# Side-chain substitutions in an antibody Fv against a DUF2141 domain-containing protein from Bacteroidota

Target sequence: MKMILILLVFLFSNQLSDQDNSLEIHVIDLKNRTGQVILDVFDSELGFPMKTENAIFRRKMSIPQDGKLVFYIHGLKDGEYAFALIHDENENDKLDQNFIGIPKEGAGASNNATGFMRPPSYKDSKFIVTKPLKLTIKMLYF

Starting Fv, with each chain numbered sequentially: VH: EVQLQQSGPELVKPGASVKISCKASGYTLKFIAINWVKQSHGKSLEWIGNIDMNTGKTSYNQKFKGKATLTVDKSSTTAYMELRSLTSEDSAVYYCTRTIVFFGFSDYWGQGTTLTVSS VL: DIVMTQSHKFMSTSVGDRVSITCKASQDISYFVAWYQQKPGQSPKLLIYSADDRHTGVPDRFTGSGSGTDFTFTISSVQAEDLAVYYCQQYYSSSWTFGGGTKLEIK

A model of the two together, with the target as the first chain:
């Protein structure tokens, strides 16, 4: 009786856990194979996309020689998210500007969101995770 | 090297029109906007409008609709602002500024064009 | 329209002092604030963007802070060459507005 109750409680607790979802982010239109791509994931509009200290996590990947860059994210709870991508060509973990103030590195955002006279908004970039997702994001260069 | 070279000072009579140029050099026009800003003597900066250098799309401050017209000549990489029906209140320094459209702030400013409207 | 208010038109300071210039937005604009320096006879020059990010080549004595409606620009140790008018600007909307400016003077 007691062992059966312990087993049932264990099985019931596992069924009541929040789902852990996977996210595949396929990054395309990379200008070159130099450096790394940085992914910052946010779960609210606070600081999105430029205040990377407000990201819930960060991932970095070197660009494969075949140019097929995919981020595999595991363990995402059900919820609302947005992300930003930076092609960090010199691996300094920041979107660099050249010596005359023009950014020379690429950027992207979830939903391929863009902005006019501002970075992409959280509203345009947000998406819901309730199941495994595969997303394709095009990098933009300036 | 990014440069925004504006046309020289203008002295004009009331009721005339003027066209101020802003030549952009050193970059491609993709994802570049030119914003125009008015600074009256002793006063703050006032946004007039912008133009996307690639598409030619414009946005205006409502205050300057009918006063200012923004155009671009892509072949010469030059933005233009025409001001019409000039009055003494149009006397100011006018700046063009560059913005990369996804960032939204001005990282380079032209040298300014002084417009004097006098009888 | 989003109104940007700089409450002080003038501030007097001495070389080596710490000075802070404030800017208040009429609505929540998140971090979408830039700060510009305009020296006499010159065009405005970008110092700070995204409320607290320093533009390339700007000395580290210049800092920005704030979010939402209240923003502060700080010079940690004023130099003689810092005598200028300082403007805040919102770019939360594509319809830009600027603060009235704060002129920094040396005693």
């Amino acid at each position: 009786m007691k062992m059966i109750l312990i087993l049932l409680v264990f099985l019931f607790s596992n069924q009541l856990s929040d789902q852990d979802n996977s996210l595949e982010i396929h990054v395309i239109d990379l200008k070159n194979r130099t450096g790394q791509v940085i992914l910052d994931v946010f779960d609210s509009e606070l600081g999105f996309p430029m205040k990377t200290e407000n990201a819930i996590f960060r991932r970095k990947m070197s660009i494969p020689q075949d140019g097929k860059l995919v981020f595999y994210i595991h363990g995402l709870k059900d919820g609302e998210y947005a992300f930003a991508l930076i092609h960090d060509e010199n691996e300094n973990d920041k979107l660099d500007q050249n010596f005359i103030g023009i950014p020379k590195e690429g950027a992207g955002a979830s939903n391929n969101a863009t902005g006019f006279m501002r970075p992409p908004s959280y509203k345009d970039s947000k998406f819901i995770v309730t199941k495994p997702l595969k997303l394709t994001i095009k990098m933009l260069y300036f | 090297e990014v440069q925004l070279q504006q046309s020289g000072p203008e002295l004009v009579k009331p009721g005339a029109s003027v066209k101020i140029s802003c030549k952009a050099s050193g970059y491609t026009l993709k994802f570049i906007a030119i914003n125009w800003v008015k600074q009256s003597h002793g006063k703050s900066l006032e946004w007039i409008g912008n133009i996307d250098m690639n598409t030619g799309k414009t946005s205006y401050n409502q205050k300057f609709k009918g006063k200012a017209t923004l155009t671009v000549d892509k072949s010469s990489t030059t933005a233009y602002m025409e001001l019409r029906s000039l009055t003494s209140e149009d006397s100011a320094v006018y700046y063009c500024t560059r913005t990369i459209v996804f960032f939204g702030f001005s990282d380079y400013w032209g040298q300014g064009t002084t417009l004097t409207v006098s009888s | 329209d989003i109104v940007m208010t700089q409450s002080h038109k003038f501030m007097s300071t001495s070389v080596g002092d710490r000075v802070s210039i404030t800017c208040k937005a009429s609505q929540d604009i998140s971090y979408f604030v830039a700060w510009y320096q305009q020296k006499p006879g010159q065009s405005p020059k970008l110092l700070i963007y995204s409320a607290d990010d320093r533009h390339t080549g700007v000395p580290d004595r210049f800092t920005g802070s704030g979010s939402g409606t209240d923003f502060t620009f700080t010079i940690s140790s004023v130099q003689a060459e810092d005598l200028a008018v300082y403007y805040c600007q919102q770019y939360y909307s594509s319809s830009w507005t600027f603060g009235g400016g704060t002129k920094l003077e040396i005693k």

All structures and binding effects here were computed, not measured, and may be mistaken.

## 1. Light-chain Y91F

Light-chain Tyr91 only grazed target Met117 and Arg118. With Y91F, the complex was predicted to be about as stable as before, and the starting Fv remained the template. Phe91 grazed the same residues and Pro119, suggesting that the tyrosine hydroxyl contributed little.

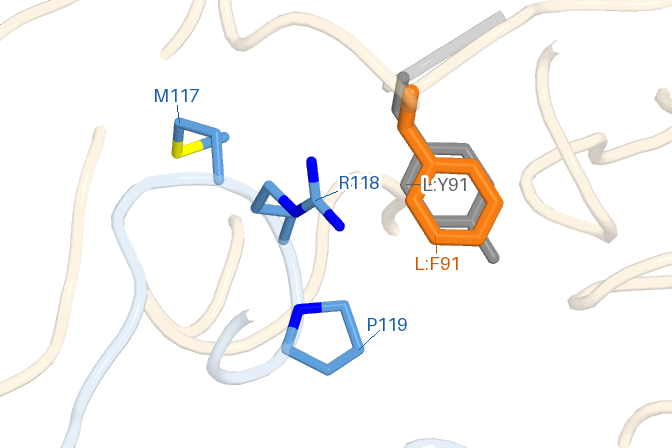
Light-chain Y91F near target Met117, Arg118 and Pro119, with the old side chain gray, the new one orange and the target blue. Each close-up shows one of several predicted models, with close polar atoms joined by dashes; the discussion ignores those that don't recur across predictions.

## 2. Heavy-chain N35G+F102I and light-chain F32Y+T56N

Heavy-chain Phe102 packed against target Thr114, Gly115, Leu140 and Phe142, while Asn35 brushed Met117. Light-chain Phe32 lay against target Arg118 and Pro119; Thr56 had no steady contact.

The modelled complex appeared less stable than the template's, and the variant was dropped. Light-chain Tyr32 added hydrogen bonds to target Arg118 and the Phe48 backbone, but heavy-chain Ile102 reached only Phe142. Losing the ring's broad coverage may have outweighed those bonds, although no substitution was isolated.

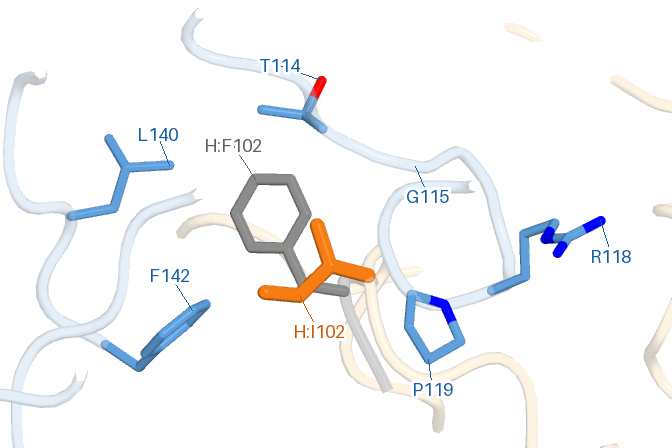
Heavy-chain F102I with target Thr114, Gly115, Leu140 and Phe142.

## 3. Light-chain S30D

Light-chain Ser30, in CDR-L1, made no lasting target contact. With S30D, the binder was predicted to hold the target more firmly, and this variant became the template. Asp30 hydrogen-bonded to the backbone of target Gly47. Its carboxylate, a good acceptor reaching slightly farther than serine's hydroxyl, probably anchored the loop.

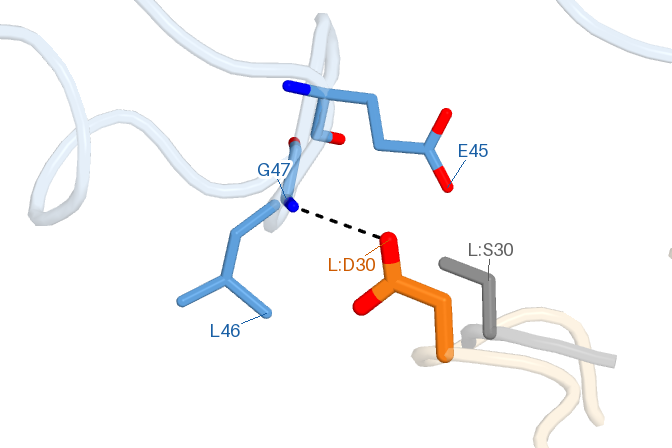
Light-chain S30D beside target Glu45, Leu46 and Gly47.

## 4. Light-chain Y31V

Light-chain Tyr31 packed against target Gly47, Phe48, Met50 and Lys51 and hydrogen-bonded to the Phe48 and Met50 backbone. Y31V was predicted to impair binding and was discarded. Val31 touched only Gly47 and Lys51 and made neither bond. This target loop apparently needed tyrosine's combination of a broad ring and a polar tip.

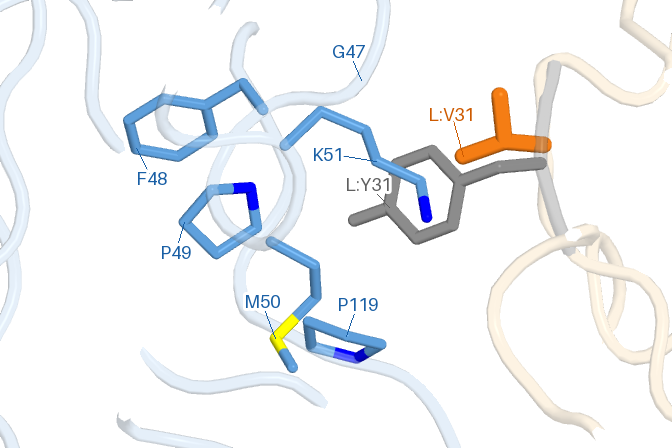
Light-chain Y31V against the target loop from Gly47 to Lys51.

## 5. Heavy-chain I100F

In the template, heavy-chain Ile100 of CDR-H3 had no steady target contact. Carrying I100F, the Fv was predicted to be a stronger binder and became the new template. Phe100 packed against target Ile102, Pro103 and Phe142, so the larger ring probably bridged a hydrophobic patch that isoleucine covered poorly. A backbone hydrogen bond with target Arg118 also shifted from heavy-chain Val101 to Phe103.

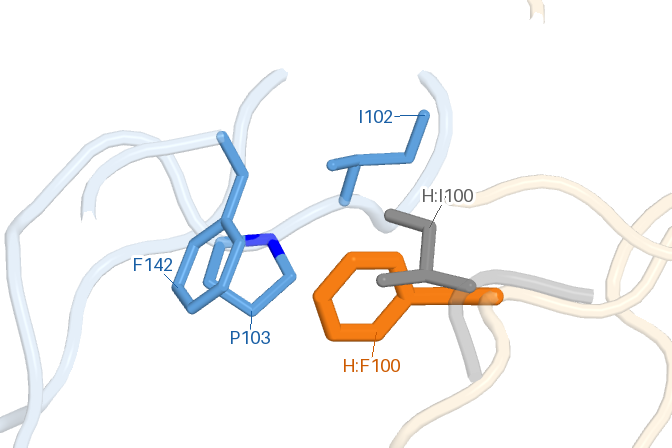
Heavy-chain I100F with target Ile102, Pro103 and Phe142.

## 6. Light-chain D30K

Light-chain Asp30 now rested on target Leu46 and retained its bond to Gly47. The computed effect of D30K was strongly unfavorable, so aspartate stayed. No reliable bound arrangement emerged, leaving the cause uncertain. Lysine's charged amine could not replace aspartate as an acceptor, and its length may have been awkward here. Simple charge attraction would have suggested the opposite result, since target Glu45 lay nearby.

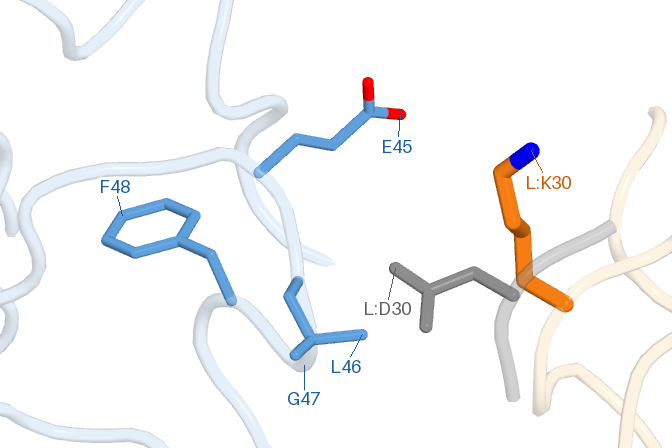
Light-chain D30K near target Glu45, Leu46, Gly47 and Phe48.

## 7. Heavy-chain Y108M and light-chain D30Y+F32W+T56M

Heavy-chain Tyr108 had no steady contact. Light-chain Asp30 engaged target Leu46 and Gly47, Phe32 covered Arg118 and Pro119, and Thr56 skimmed Gln97.

With these substitutions, the complex was expected to be far less stable, and the template was retained. Light-chain Trp32 kept the old contacts and Met56 reached target Asn98, but Tyr30 lay against Glu45 without aspartate's bond to Gly47. Heavy-chain Phe103 also lost its backbone bond with target Arg118. Either loss could have contributed.

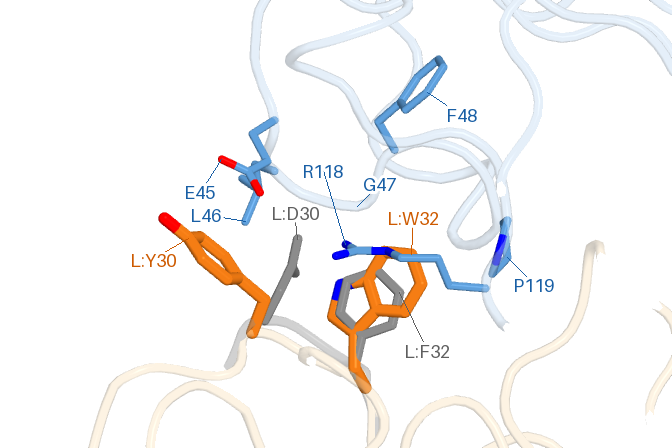
Light-chain D30Y+F32W with target Glu45, Leu46, Gly47, Arg118 and Pro119.

## 8. Heavy-chain R98I

Heavy-chain Arg98 packed against target Ile100 and Ile102 and hydrogen-bonded to the backbone of the former. Carrying R98I, the modelled complex appeared about as stable as the template's, and arginine was kept. Ile98 made no steady contact, while heavy-chain Gly104 gained a backbone bond with target Met117. Either that bond compensated or the arginine contacts were worth little.

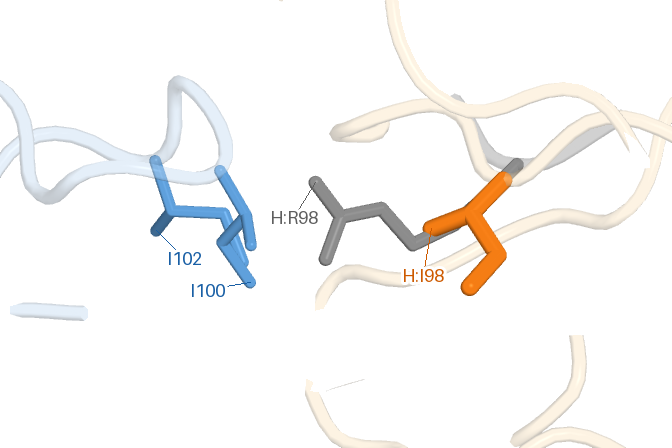
Heavy-chain R98I near target Ile100 and Ile102.

## 9. Heavy-chain Y27I+F103L+Y108V and light-chain Y49W

Heavy-chain Tyr27 touched target Ile100, Phe103 packed on Pro103 and made a backbone bond with Arg118, and Tyr108 had no steady contact. Light-chain Tyr49, a framework residue, brushed target Gln97.

This variant held the target less firmly in the prediction and was set aside. Light-chain Trp49 reached target Met50, Ile100 and Gly101. However, heavy-chain Ile27 lost contact, and Leu103 kept the backbone bond but not the packing. The lost aromatic contacts may have mattered more than the new ones, though individual effects could not be separated.

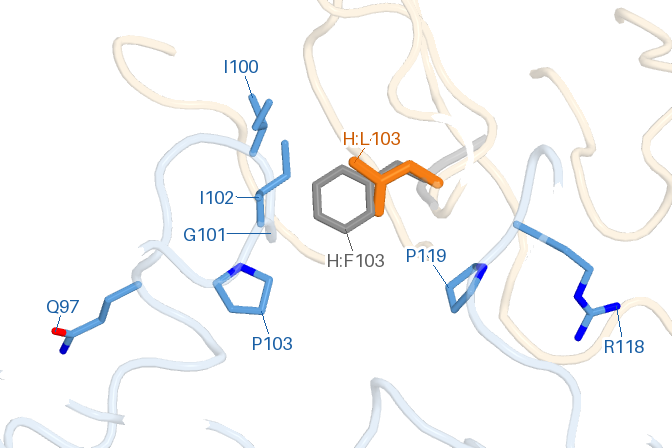
Heavy-chain F103L with target Ile102, Pro103 and Arg118.

## 10. Heavy-chain D52N+F103L+G104I and light-chain S94N

Heavy-chain Asp52 touched target Phe116, Phe103 engaged Pro103 and Arg118, and Gly104 lay at the edge of Met117 and Arg118. Light-chain Ser94 grazed target Met117.

Together, the substitutions were predicted to impair binding severely and were rejected. The model gave no dependable placement for the Fv, so contacts could not explain the result. One possibility was that branched isoleucine crowded CDR-H3 where glycine had fitted.

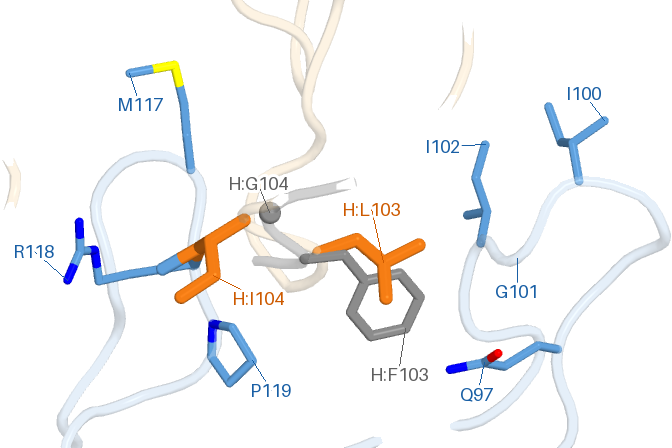
Heavy-chain F103L+G104I near target Gln97, Met117, Arg118 and Pro119.

## 11. Light-chain Y92N

Light-chain Tyr92, in CDR-L3, hydrogen-bonded to target Arg118 through its own backbone. Carrying Y92N, the Fv was predicted to bind much like the template, which remained unchanged. Asn92 preserved the bond, consistent with an interaction that did not require the ring.

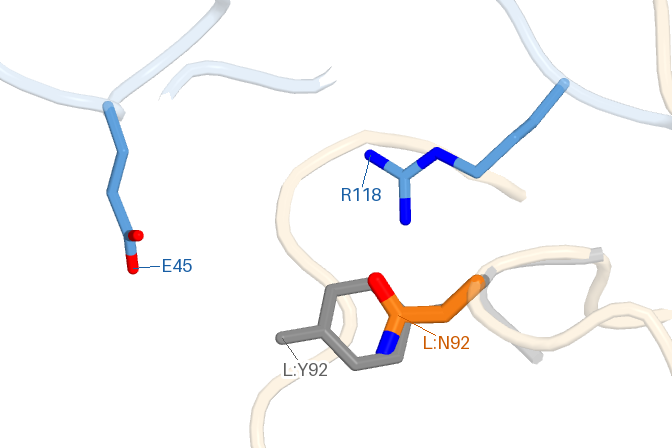
Light-chain Y92N with target Glu45 and Arg118.

## 12. Heavy-chain T28S+N50P+D107T and light-chain H55F

Heavy-chain Thr28 had no steady contact, Asn50 packed on target Phe116, and Asp107 skimmed the target's Ile100 to Ile102. Light-chain His55 brushed target Gln97 and Gly101.

The computed effect was favorable, and all four substitutions entered the template. Heavy-chain Pro50 packed against both target Phe116 and Met117, Thr107 hydrogen-bonded to the target's Ile100 backbone, and Ser28 still made no steady contact. Light-chain Phe55 settled onto target Gly101, and Tyr92 gained a bond to Glu45. Less polar side chains plausibly suited these greasy loops, but no single substitution could be credited.

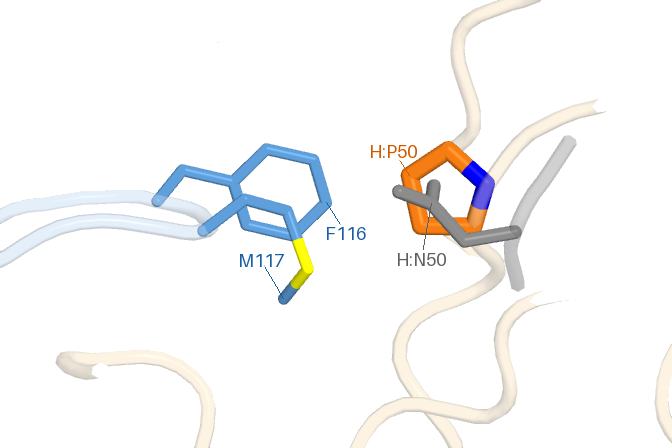
Heavy-chain N50P beside target Phe116 and Met117.

## 13. Heavy-chain G104P

Heavy-chain Gly104 only lightly touched target Met117 and Arg118. With G104P, the complex was expected to be much less stable, so glycine stayed. Pro104 packed against both residues, but heavy-chain Ala33 and Val101 lost their packing on Met117, and the backbone bond with Arg118 moved from Phe103 back to Val101. Proline's bulk and rigidity probably distorted the loop, in keeping with the earlier variant containing isoleucine here.

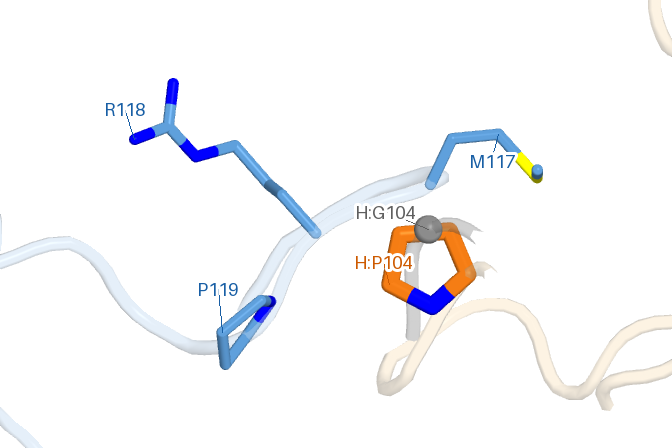
Heavy-chain G104P with target Met117, Arg118 and Pro119.

## 14. Heavy-chain F103Y

Heavy-chain Phe103 packed on target Pro103 and shared a backbone bond with Arg118. Carrying F103Y, the modelled complex appeared about as stable as before, and the template stood. Tyr103 kept both interactions and added a hydrogen bond to target Gln97. That bond may merely have replaced ones the partners otherwise made with water.

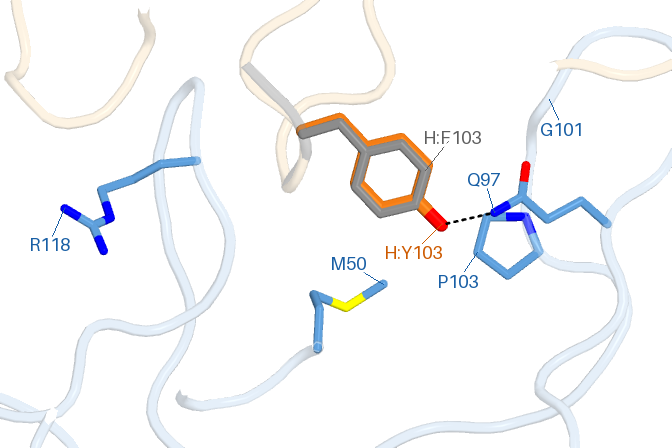
Heavy-chain F103Y with target Gln97, Pro103 and Arg118.

## 15. Light-chain Y92W

Light-chain Tyr92 now hydrogen-bonded to target Glu45 as well as to Arg118. With Y92W, the binder was predicted to hold the target about as firmly, and tyrosine was retained. Trp92 exchanged the Glu45 bond for packing and kept the backbone bond to Arg118. As with asparagine, side-chain identity seemed to matter little.

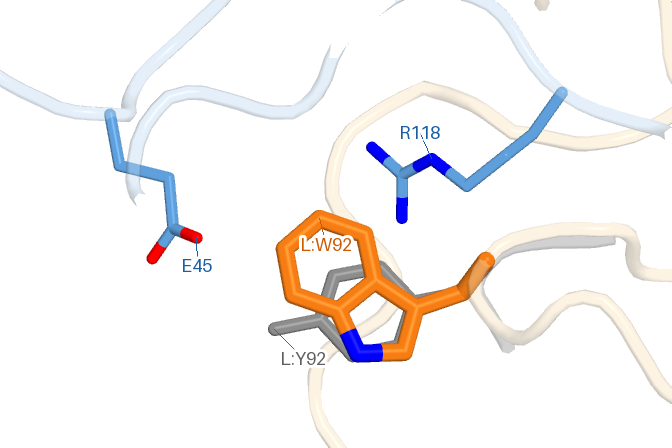
Light-chain Y92W with target Glu45 and Arg118.

## The final design and the target's preferences

The best design was variant 12, carrying heavy-chain T28S+N50P+I100F+D107T and light-chain S30D+H55F. It was predicted to bind far better than the starting Fv, with a confidently modelled interface.

Final sequence: VH: EVQLQQSGPELVKPGASVKISCKASGYSLKFIAINWVKQSHGKSLEWIGPIDMNTGKTSYNQKFKGKATLTVDKSSTTAYMELRSLTSEDSAVYYCTRTFVFFGFSTYWGQGTTLTVSS VL: DIVMTQSHKFMSTSVGDRVSITCKASQDIDYFVAWYQQKPGQSPKLLIYSADDRFTGVPDRFTGSGSGTDFTFTISSVQAEDLAVYYCQQYYSSSWTFGGGTKLEIK

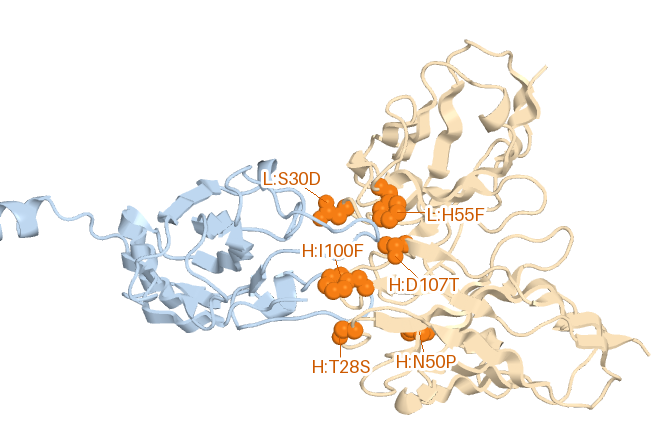
The final complex, with the target pale blue, the binder pale orange and substituted side chains as orange spheres.

The predictions favored an aromatic CDR-H3 against the target's hydrophobic loops: heavy-chain Phe100 on target Ile102, Pro103 and Phe142, and Phe102 on Thr114, Gly115, Leu140 and Phe142. Either phenylalanine or tyrosine served at heavy-chain 103, followed by a flexible Gly104. Heavy-chain Pro50 and Thr107 and light-chain Phe55 were supported only as part of a group.

In CDR-L1, the predictions favored a short acceptor, Asp30, at the target's Gly47 backbone, and Tyr31 for both packing and hydrogen bonding along the same loop. Light-chain Asp52 and Asp53 formed salt bridges with target Lys51 but were never varied. Light-chain 91 and 92 and heavy-chain 98 tolerated the substitutions tried.

The predictions argued against lysine at light-chain 30, valine at light-chain 31 and proline at heavy-chain 104. Less directly, they disfavored tyrosine at light-chain 30, isoleucine at heavy-chain 104, and aliphatic replacements for the rings at heavy-chain 102 and 103.